# Substitutions in a minibinder against lumazine-binding protein

The binder covers an exposed strand edge on lumazine-binding protein, together with the start of the neighboring N-terminal helix. This surface offers backbone groups for strand pairing beside a hydrophobic patch of isoleucines.

Target sequence: MSDIQAIAAAIDGYFNLMYDVDDDRFREVFADACIVHGMRDGKHTVRSAAEFRDFIRSRPSPASMRSPRDEGIISIEQTAPDLAIAKVRVRNGQTGFIDHLVFHRIDGKWLVTTKAFHVAQVFPAGT

Starting minibinder, 85 residues: MRKARLESEYELRRGRIIVDLDDGEEKIRIIAPVDDPGDLRSVLRDVFEVLAANLRNARVTRIEALAEDGREEEKRELAREIFSR

Predicted starting complex, target first:
């Protein structure tokens, strides 16, 4: 499996975690040192990996709400044997996000070490 | 059936390949290192496979060689193998 295939698999794991919020999978996706930056409703938030883990656990997962699933890869750029950047889109309920993810290869695993996101669209009710 | 365009460029001096897929609704760009020109085919195959797995609503009906890097025929052969199944 090439590096690009491994990075794409890591992105798929990220998509599954965001949809299912399976807490046992959190550390398979996020490095412990990860920092998450978000812009939502004009407010800048910053969370450590532990804080982000607690935040997503505190809310109903998209899977538990039977939300439509809608995500995709916008770009992958690998610039070093152990560094890649991905831009993706992810739907959570009626909100569509653009996530910028920095992946590092740590002990043979591609893990998210930085996440920066913003709201890109809002889906109509009933969709 | 919508056309999808596949474009690629091997940047020898930077040791990388840039691949774009445009399915008419979305574009996907993958940039990967290719330190040795002899590795181009294997890296490009892996990139094309990721792109094929991530197509949303389009079949690739047109393959366009992008850059005049001297590898256009090789790229077209590989794209036909992966995308025209």
């Amino acid at each position: 499996m090439s590096d690009i295939q491994a990075i794409a698999a890591a992105i798929d794991g990220y998509f599954n975690l965001m949809y299912d919020v399976d807490d046992d999978r959190f550390r398979e996706v996020f490095a412990d040192a990860c920092i998450v930056h978000g812009m939502r409703d004009g407010k800048h938030t910053v969370r450590s990996a532990a804080e982000f883990r607690d935040f997503i656990r505190s809310r109903p997962s998209p899977a538990s709400m039977r939300s439509p699933r809608d995500e995709g890869i916008i770009s992958i750029e690998q610039t070093a044997p152990d560094l890649a950047i991905a831009k993706v889109r992810v739907r959570n309920g009626q909100t569509g996000f653009i996530d910028h993810l920095v992946f590092h290869r740590i002990d043979g695993k591609w893990l998210v070490t930085t996440k920066a996101f913003h709201v890109a669209q809002v889906f109509p009710a009933g969709t | 059936m919508r056309k999808a365009r596949l474009e690629s460029e091997y940047e020898l001096r930077r040791g990388r390949i840039i691949v774009d897929l445009d399915d008419g609704e979305e574009k996907i760009r993958i940039i990967a290192p290719v330190d040795d020109p002899g590795d181009l085919r294997s890296v490009l195959r892996d990139v094309f496979e990721v792109l094929a797995a991530n197509l949303r609503n389009a079949r690739v009906t047109r393959i366009e060689a992008l850059a005049e890097d001297g590898r256009e025929e090789e790229k077209r052969e590989l794209a036909r193998e992966i995308f025209s199944r």

At the start, binder Arg29 and Ile31 form backbone hydrogen bonds along target Ile74, Ile76 and Gln78. Binder Ile30 and Ala32 on the same strand, and Val47 and Val50 on the first helix, gather around target Ile4. Binder Asp46 hydrogen-bonds to target Ser2, and binder Glu26 forms a salt bridge with target Arg89.

All structures and effects on binding described here are computed predictions, not measurements. Each candidate is made from the best design so far, the current lead, and compared with it. Substitutions are always in the binder.

## Ala32 to Asn and Glu49 to Thr

Ala32 rests against target Ile4, while Glu49, on the first helix, grazes target Gln5. The modelled interface deteriorates sharply, and the binder has no reliable placement. A polar amide may suit the hydrophobic patch poorly, and threonine may weaken the helix, but their effects cannot be separated.

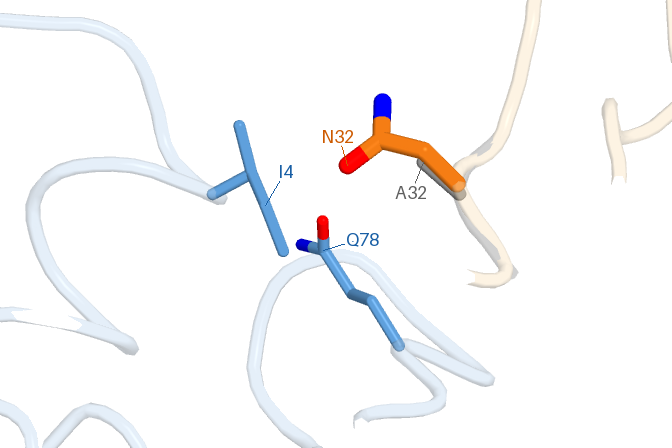
Ala32 to Asn near target Ile4 and Gln78, with the old side chain gray, the new one orange and target residues blue. The close-ups each come from a single predicted structure, whose polar contacts are dashed; the text follows the consensus of the predictions, so the two can differ.

## Ile30 to Phe and Val47 to Leu

Both original residues contact target Ile4, and Ile30 also reaches target Ile76. This candidate comes out far behind in the prediction, with its docking uncertain. Both replacements are hydrophobic, so added volume or altered shape is the likelier problem.

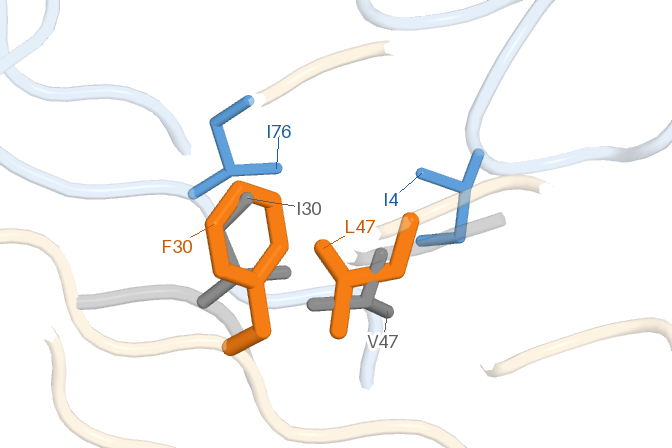
Ile30 to Phe and Val47 to Leu beside target Ile4 and Ile76.

## Ile28 to Met and Ile30 to Trp

On the pairing strand, Ile28 brushes target Ile73 and Ile74, and Ile30 lies against target Ile4 and Ile76. The combination is computed to be strongly unfavorable. No dependable complex emerges; tryptophan may overfill the patch, although methionine could contribute.

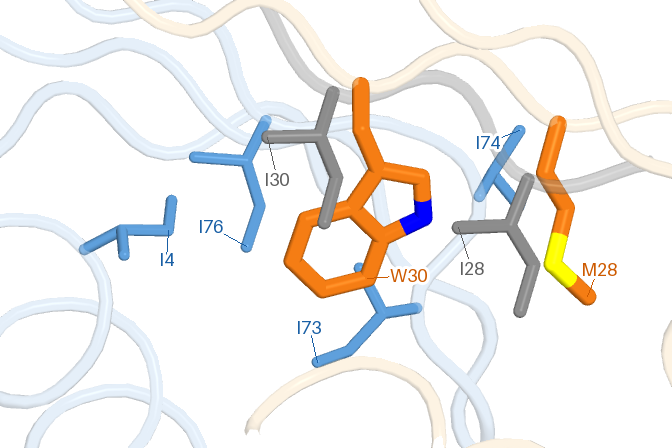
Ile28 to Met and Ile30 to Trp with target Ile4, Ile73, Ile74 and Ile76.

## Glu9 to Val

Glu9 sits on the binder's first strand and has no lasting target contact. The modelled interface improves greatly, and this candidate becomes the current lead. Val9 also stays off the target, so contacts do not explain the gain. Valine's preference for strands may stabilize the binder's sheet.

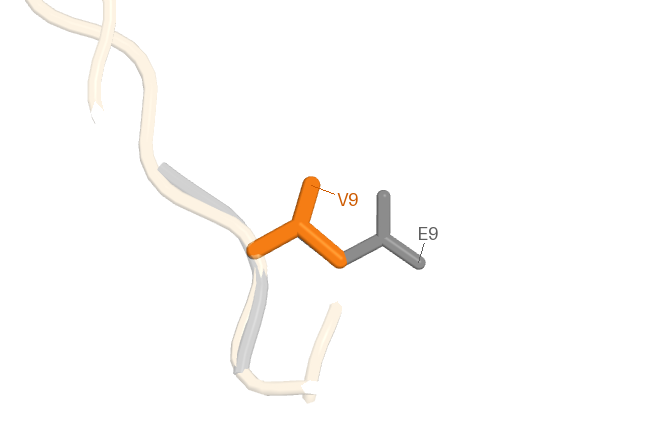
Glu9 to Val, with no target residue close enough to draw.

## Arg16 to Met

Arg16, on the second strand, lightly touches target Glu77. The prediction puts this candidate far behind. Met16 settles against target Thr79, and binder Asn54 gains contact with target Ile73. Removing a positive charge near the target's glutamate may outweigh that added packing.

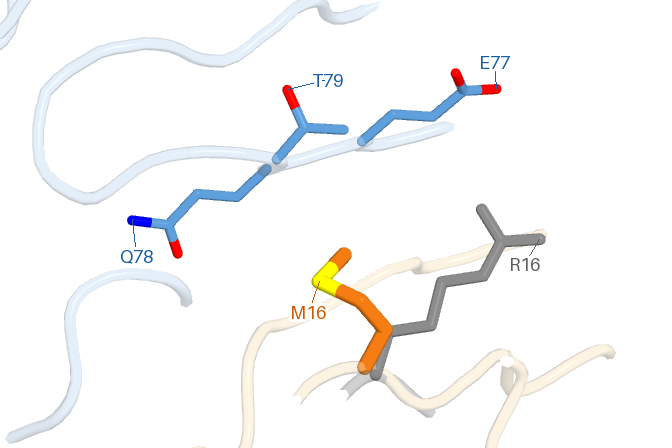
Arg16 to Met near target Glu77, Gln78 and Thr79.

## Glu7 to Thr and Ala52 to Leu

Neither Glu7, on the first strand, nor Ala52, on the first helix, steadily contacts the target. Together the substitutions are computed to be favorable, and both join Val9 in the current lead.

The new side chains remain off the interface. Elsewhere, binder Arg16 forms a salt bridge with target Glu77, binder Asn54 packs against target Ile73 and hydrogen-bonds to its backbone, and binder Arg56 no longer lies near the like-charged target Arg89. A subtle adjustment of the fold is plausible, though neither substitution can be credited alone.

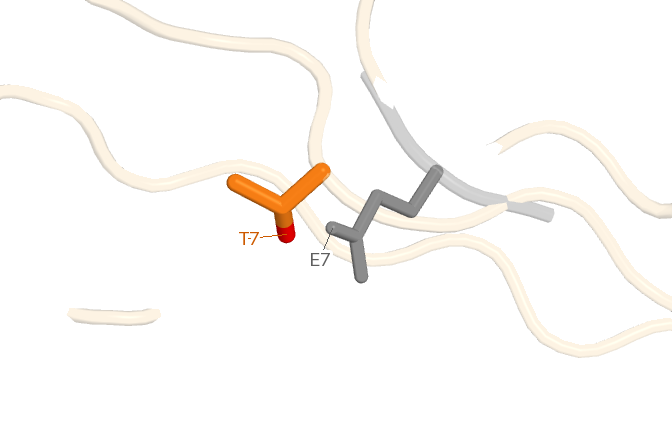
Glu7 to Thr, with no target residue within drawing range.

## Arg56 to Lys

Arg56 lies in a loop and, in the current lead, just reaches target Glu71. The prediction is essentially level, so arginine stays. Lysine keeps the charge and the glancing contact, and binder Asn54 lets go of target Ile73 without evident cost.

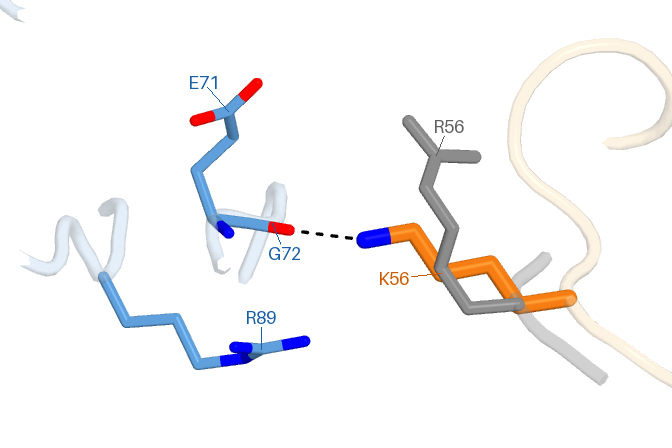
Arg56 to Lys near target Glu71, Gly72 and Arg89.

## Ile28 to Tyr and Val50 to Tyr

Ile28 now rests on target Ile73 and Ile74, while Val50 meets Gln5 and Ala8 of the target helix. The modelled interface deteriorates severely, leaving no trustworthy binding arrangement. Either ring could crowd surfaces that fit closely around smaller side chains.

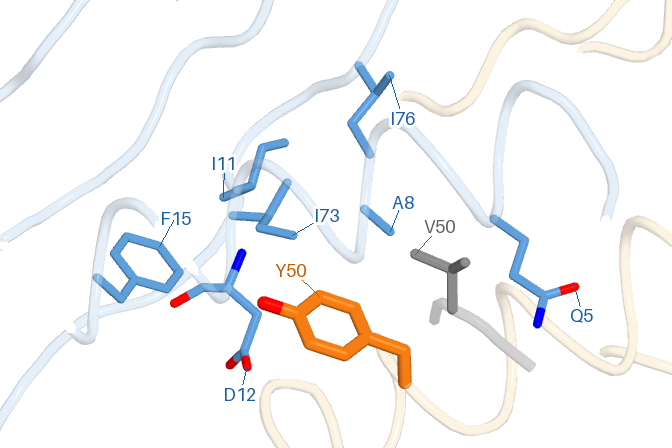
Val50 to Tyr with nearby target residues including Gln5, Ala8, Ile11 and Phe15.

## Lys27 to Ala

Lys27, at the start of the pairing strand, skims target Ile74. The substitution is computed to be neutral and is not kept. Alanine makes faint contact with target Ile73 and Ile74, and the long lysine side chain apparently adds little.

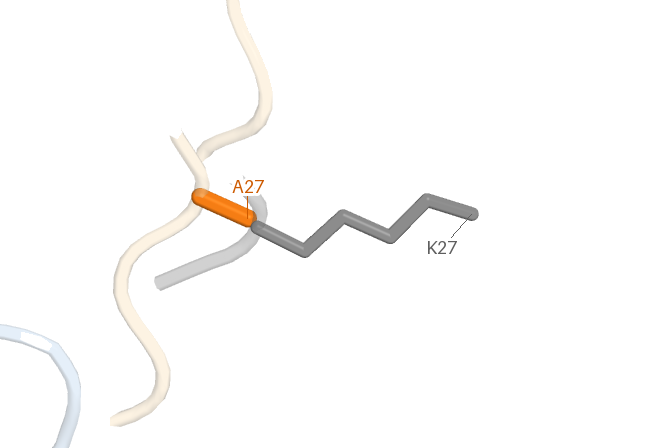
Lys27 to Ala, with no target residue near enough to show.

## Asp46 to Thr

Asp46, on the first helix, hydrogen-bonds to target Ser2, including its backbone, and lies against target Gln5. This candidate falls far behind in the prediction and cannot be placed with confidence. Threonine lacks the carboxylate that probably anchors the start of the target helix, and it is also a poor helix former.

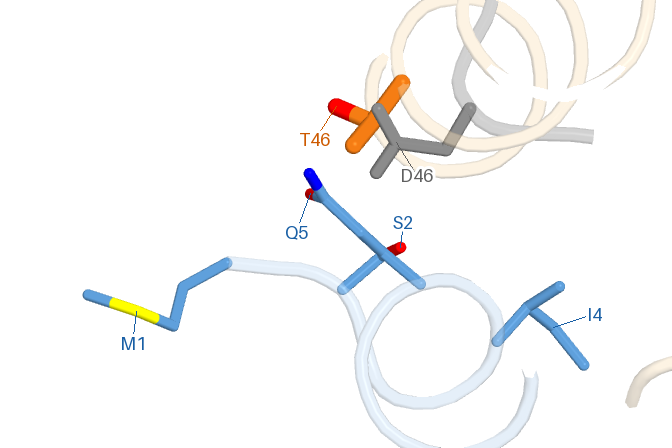
Asp46 to Thr beside target Met1, Ser2, Ile4 and Gln5.

## Ile31 to Tyr

Ile31 pairs its backbone with target Ile76 and Gln78 and leans on target Glu77. The modelled interface deteriorates. Tyrosine keeps those contacts, but binder Arg16 loses its salt bridge, binder Asn54 loses its hydrogen bond, and binder Arg56 again approaches target Arg89. The ring may disturb the surrounding fit.

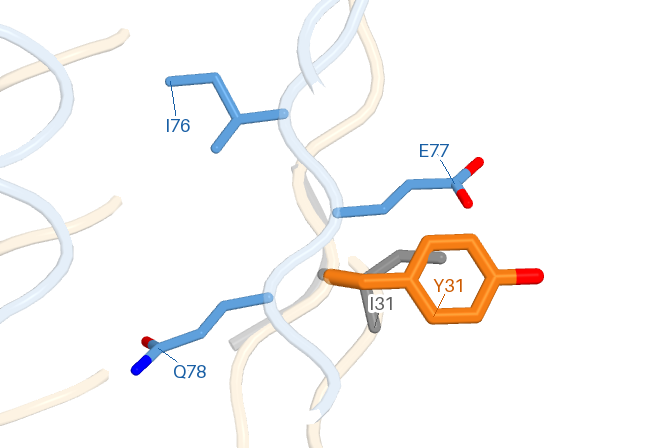
Ile31 to Tyr alongside target Ile76, Glu77 and Gln78.

## Ile28 to Met and Pro33 to Asn

Toward opposite ends of the pairing strand, Ile28 contacts target Ile73 and Ile74, and Pro33 contacts target Gln78. The pair is computed to be unfavorable. Asn33 preserves its contact, whereas Met28 only grazes its partners. Binder Arg56 gains a salt bridge to target Asp70 but nears target Arg89. Looser packing or the loss of proline's rigidity could be responsible.

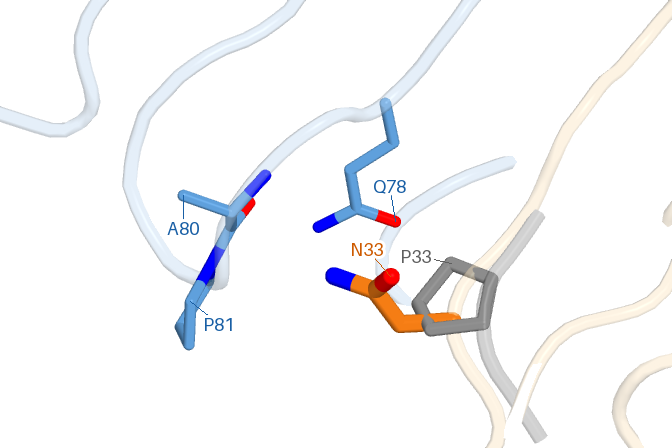
Pro33 to Asn near target Gln78, Ala80 and Pro81.

## Ile28 to Trp

Here Ile28, seated on target Ile73 and Ile74, changes alone. The candidate comes out far behind in the prediction. Tryptophan retains the packing and adds a hydrogen bond to the backbone of target Ile73. However, binder Arg16 loses its salt bridge, binder Asp46 its bond to the backbone of target Ser2, and binder Asn54 its packing. Accommodating the ring probably shifts the binder.

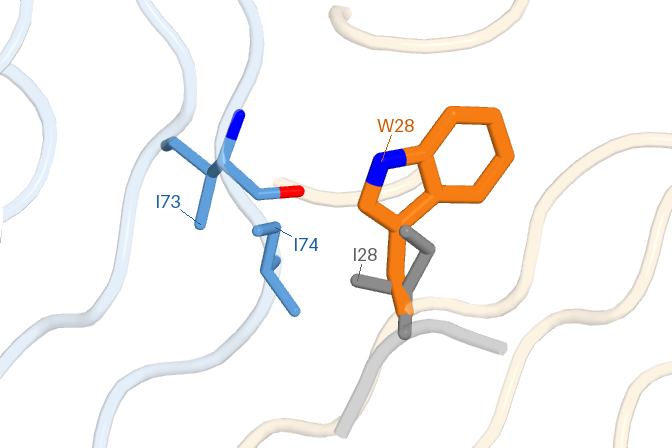
Ile28 to Trp beside target Ile73 and Ile74.

## Arg29 to Val and Glu49 to Asn

Arg29 pairs through its backbone with target Ile74 and Ile76, and Glu49 now hydrogen-bonds to target Gln5. The computed effect is strongly unfavorable. Strand pairing survives, but Asn49 scarcely reaches target Gln5, and binder Asn54 loses its hydrogen bond. Asparagine's shorter reach may matter, as may the missing arginine side chain.

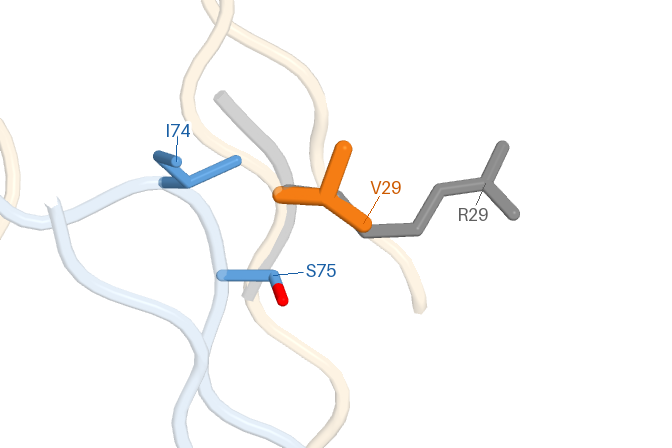
Arg29 to Val alongside target Ile74 and Ser75.

## Ile31 to Met and Asn54 to Glu

Ile31 lies along target Ile76, Glu77 and Gln78, while Asn54, on the first helix, touches and hydrogen-bonds to target Ile73. This candidate trails in the prediction. Both replacements keep these contacts, and Glu54 adds target Gly72, but binder Arg16 loses its salt bridge and binder Asp46 its bond to the target backbone. Losing strand-favoring branching or adding negative charge might alter the fit.

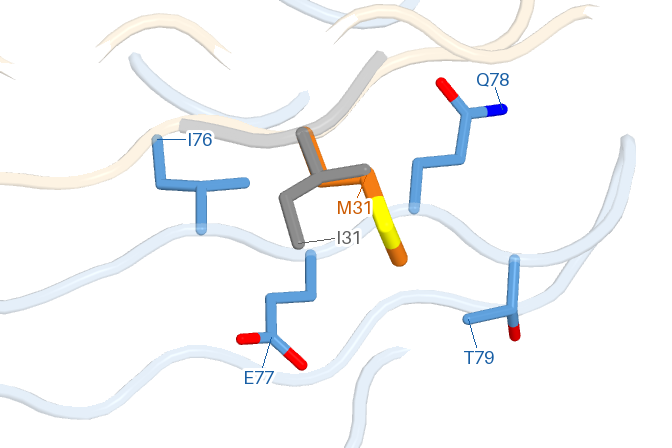
Ile31 to Met with target Ile76, Glu77, Gln78 and Thr79.

## Arg62 to Glu

Arg62, on the fifth strand, has no persistent target contact. The modelled interface holds about even, and the current lead stands. Glu62 is also uninvolved. The salt bridge from binder Arg16 to target Glu77 disappears, suggesting that it is dispensable.

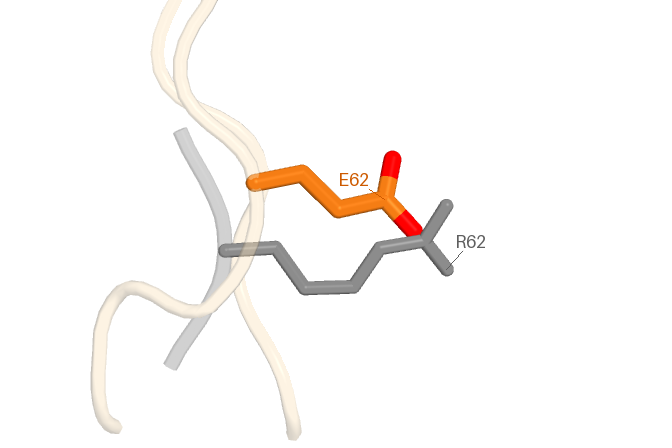
Arg62 to Glu, with no target residue in drawing range.

## Ile30 to Tyr

Ile30 nestles against target Ile4 and Ile76. With tyrosine, the modelled interface deteriorates greatly. The ring reaches both partners, but binder Ala32 parts from target Ile4, binder Asp46 loses its bond to the target backbone, and binder Arg16 loses its salt bridge. Crowding would fit all the aromatic replacements tried here.

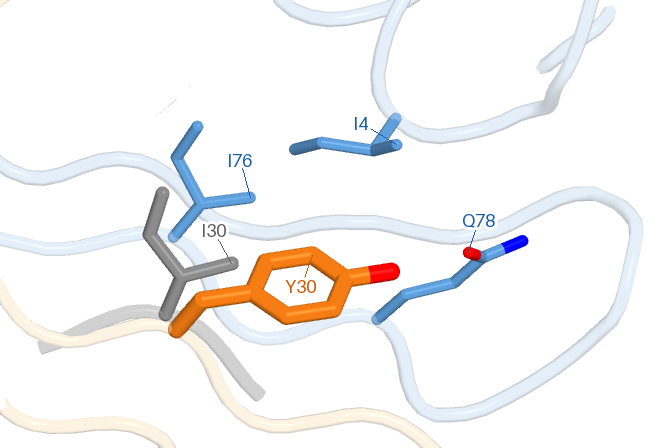
Ile30 to Tyr near target Ile4, Ile76 and Gln78.

## Lys75 to Leu

Lys75, on the binder's second helix, makes no sustained contact with the target. This candidate comes out ahead in the prediction and becomes the current lead. Leu75 stays off the interface, while binder Arg16 loses its salt bridge and binder Asn54 releases target Ile73. The contacts do not account for the gain; leucine may stabilize the helix or its packing within the binder.

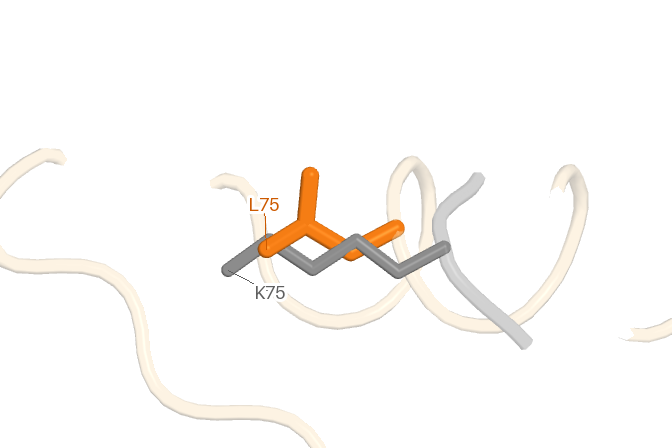
Lys75 to Leu, with no target residue close enough to appear.

## Asp23 to Ser

Asp23 occupies a loop with no regular target contact. The prediction hardly moves, and the substitution is not carried forward. Serine finds no target partner either, consistent with a tolerant position.

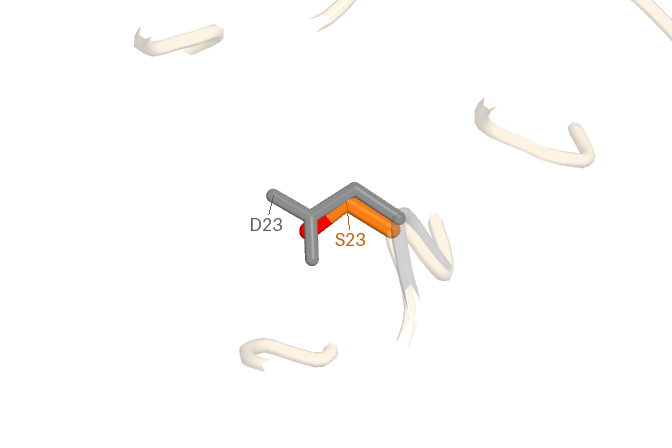
Asp23 to Ser, with no target residue near enough to draw.

## The design with Glu7 to Thr, Glu9 to Val, Ala52 to Leu and Lys75 to Leu

The best design overall is the lead established by Lys75 to Leu. It comes out far ahead of the start in the prediction and has a confidently modelled interface, although none of its substituted residues steadily contacts the target.

Final sequence: MRKARLTSVYELRRGRIIVDLDDGEEKIRIIAPVDDPGDLRSVLRDVFEVLLANLRNARVTRIEALAEDGREEELRELAREIFSR

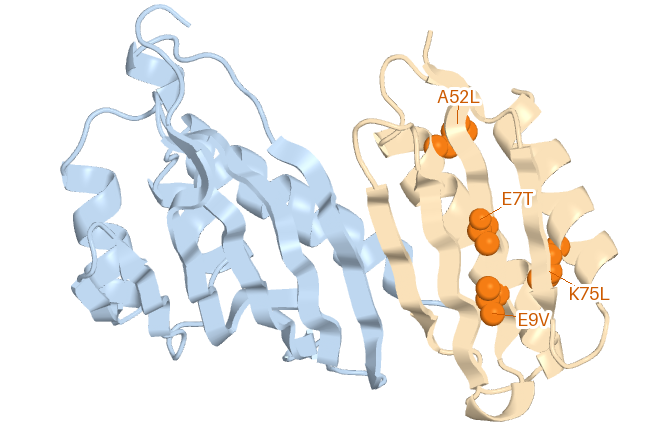
The whole final complex, with the target pale blue, the binder pale orange and side chains that differ from the start as orange spheres.

## What this target wants from a binder

The predictions favor a strand that pairs with target Ile74, Ile76 and Gln78 through the backbone of binder positions 29 and 31. Around it they favor compact hydrophobic side chains: isoleucine at binder positions 28, 30 and 31, with Ala32, Val47 and Val50 helping to enclose target Ile4. Aromatic rings at 28, 30 or 31 are computed to be unfavorable even when local contacts survive. The evidence for 32, 47 and 50 is less certain because it comes from paired substitutions.

Among polar residues, the predictions favor binder Asp46 over threonine beside target Ser2, and binder Arg16 over methionine, although its salt bridge need not persist. Binder Glu26 pairs with target Arg89 in both the starting and final designs, but its importance is untested.

Overall, the predictions favor preserving this close fit and avoiding extra bulk within it. The computed gains come from strand-favoring and helix-favoring residues away from the contact surface, which probably support the fold that presents it.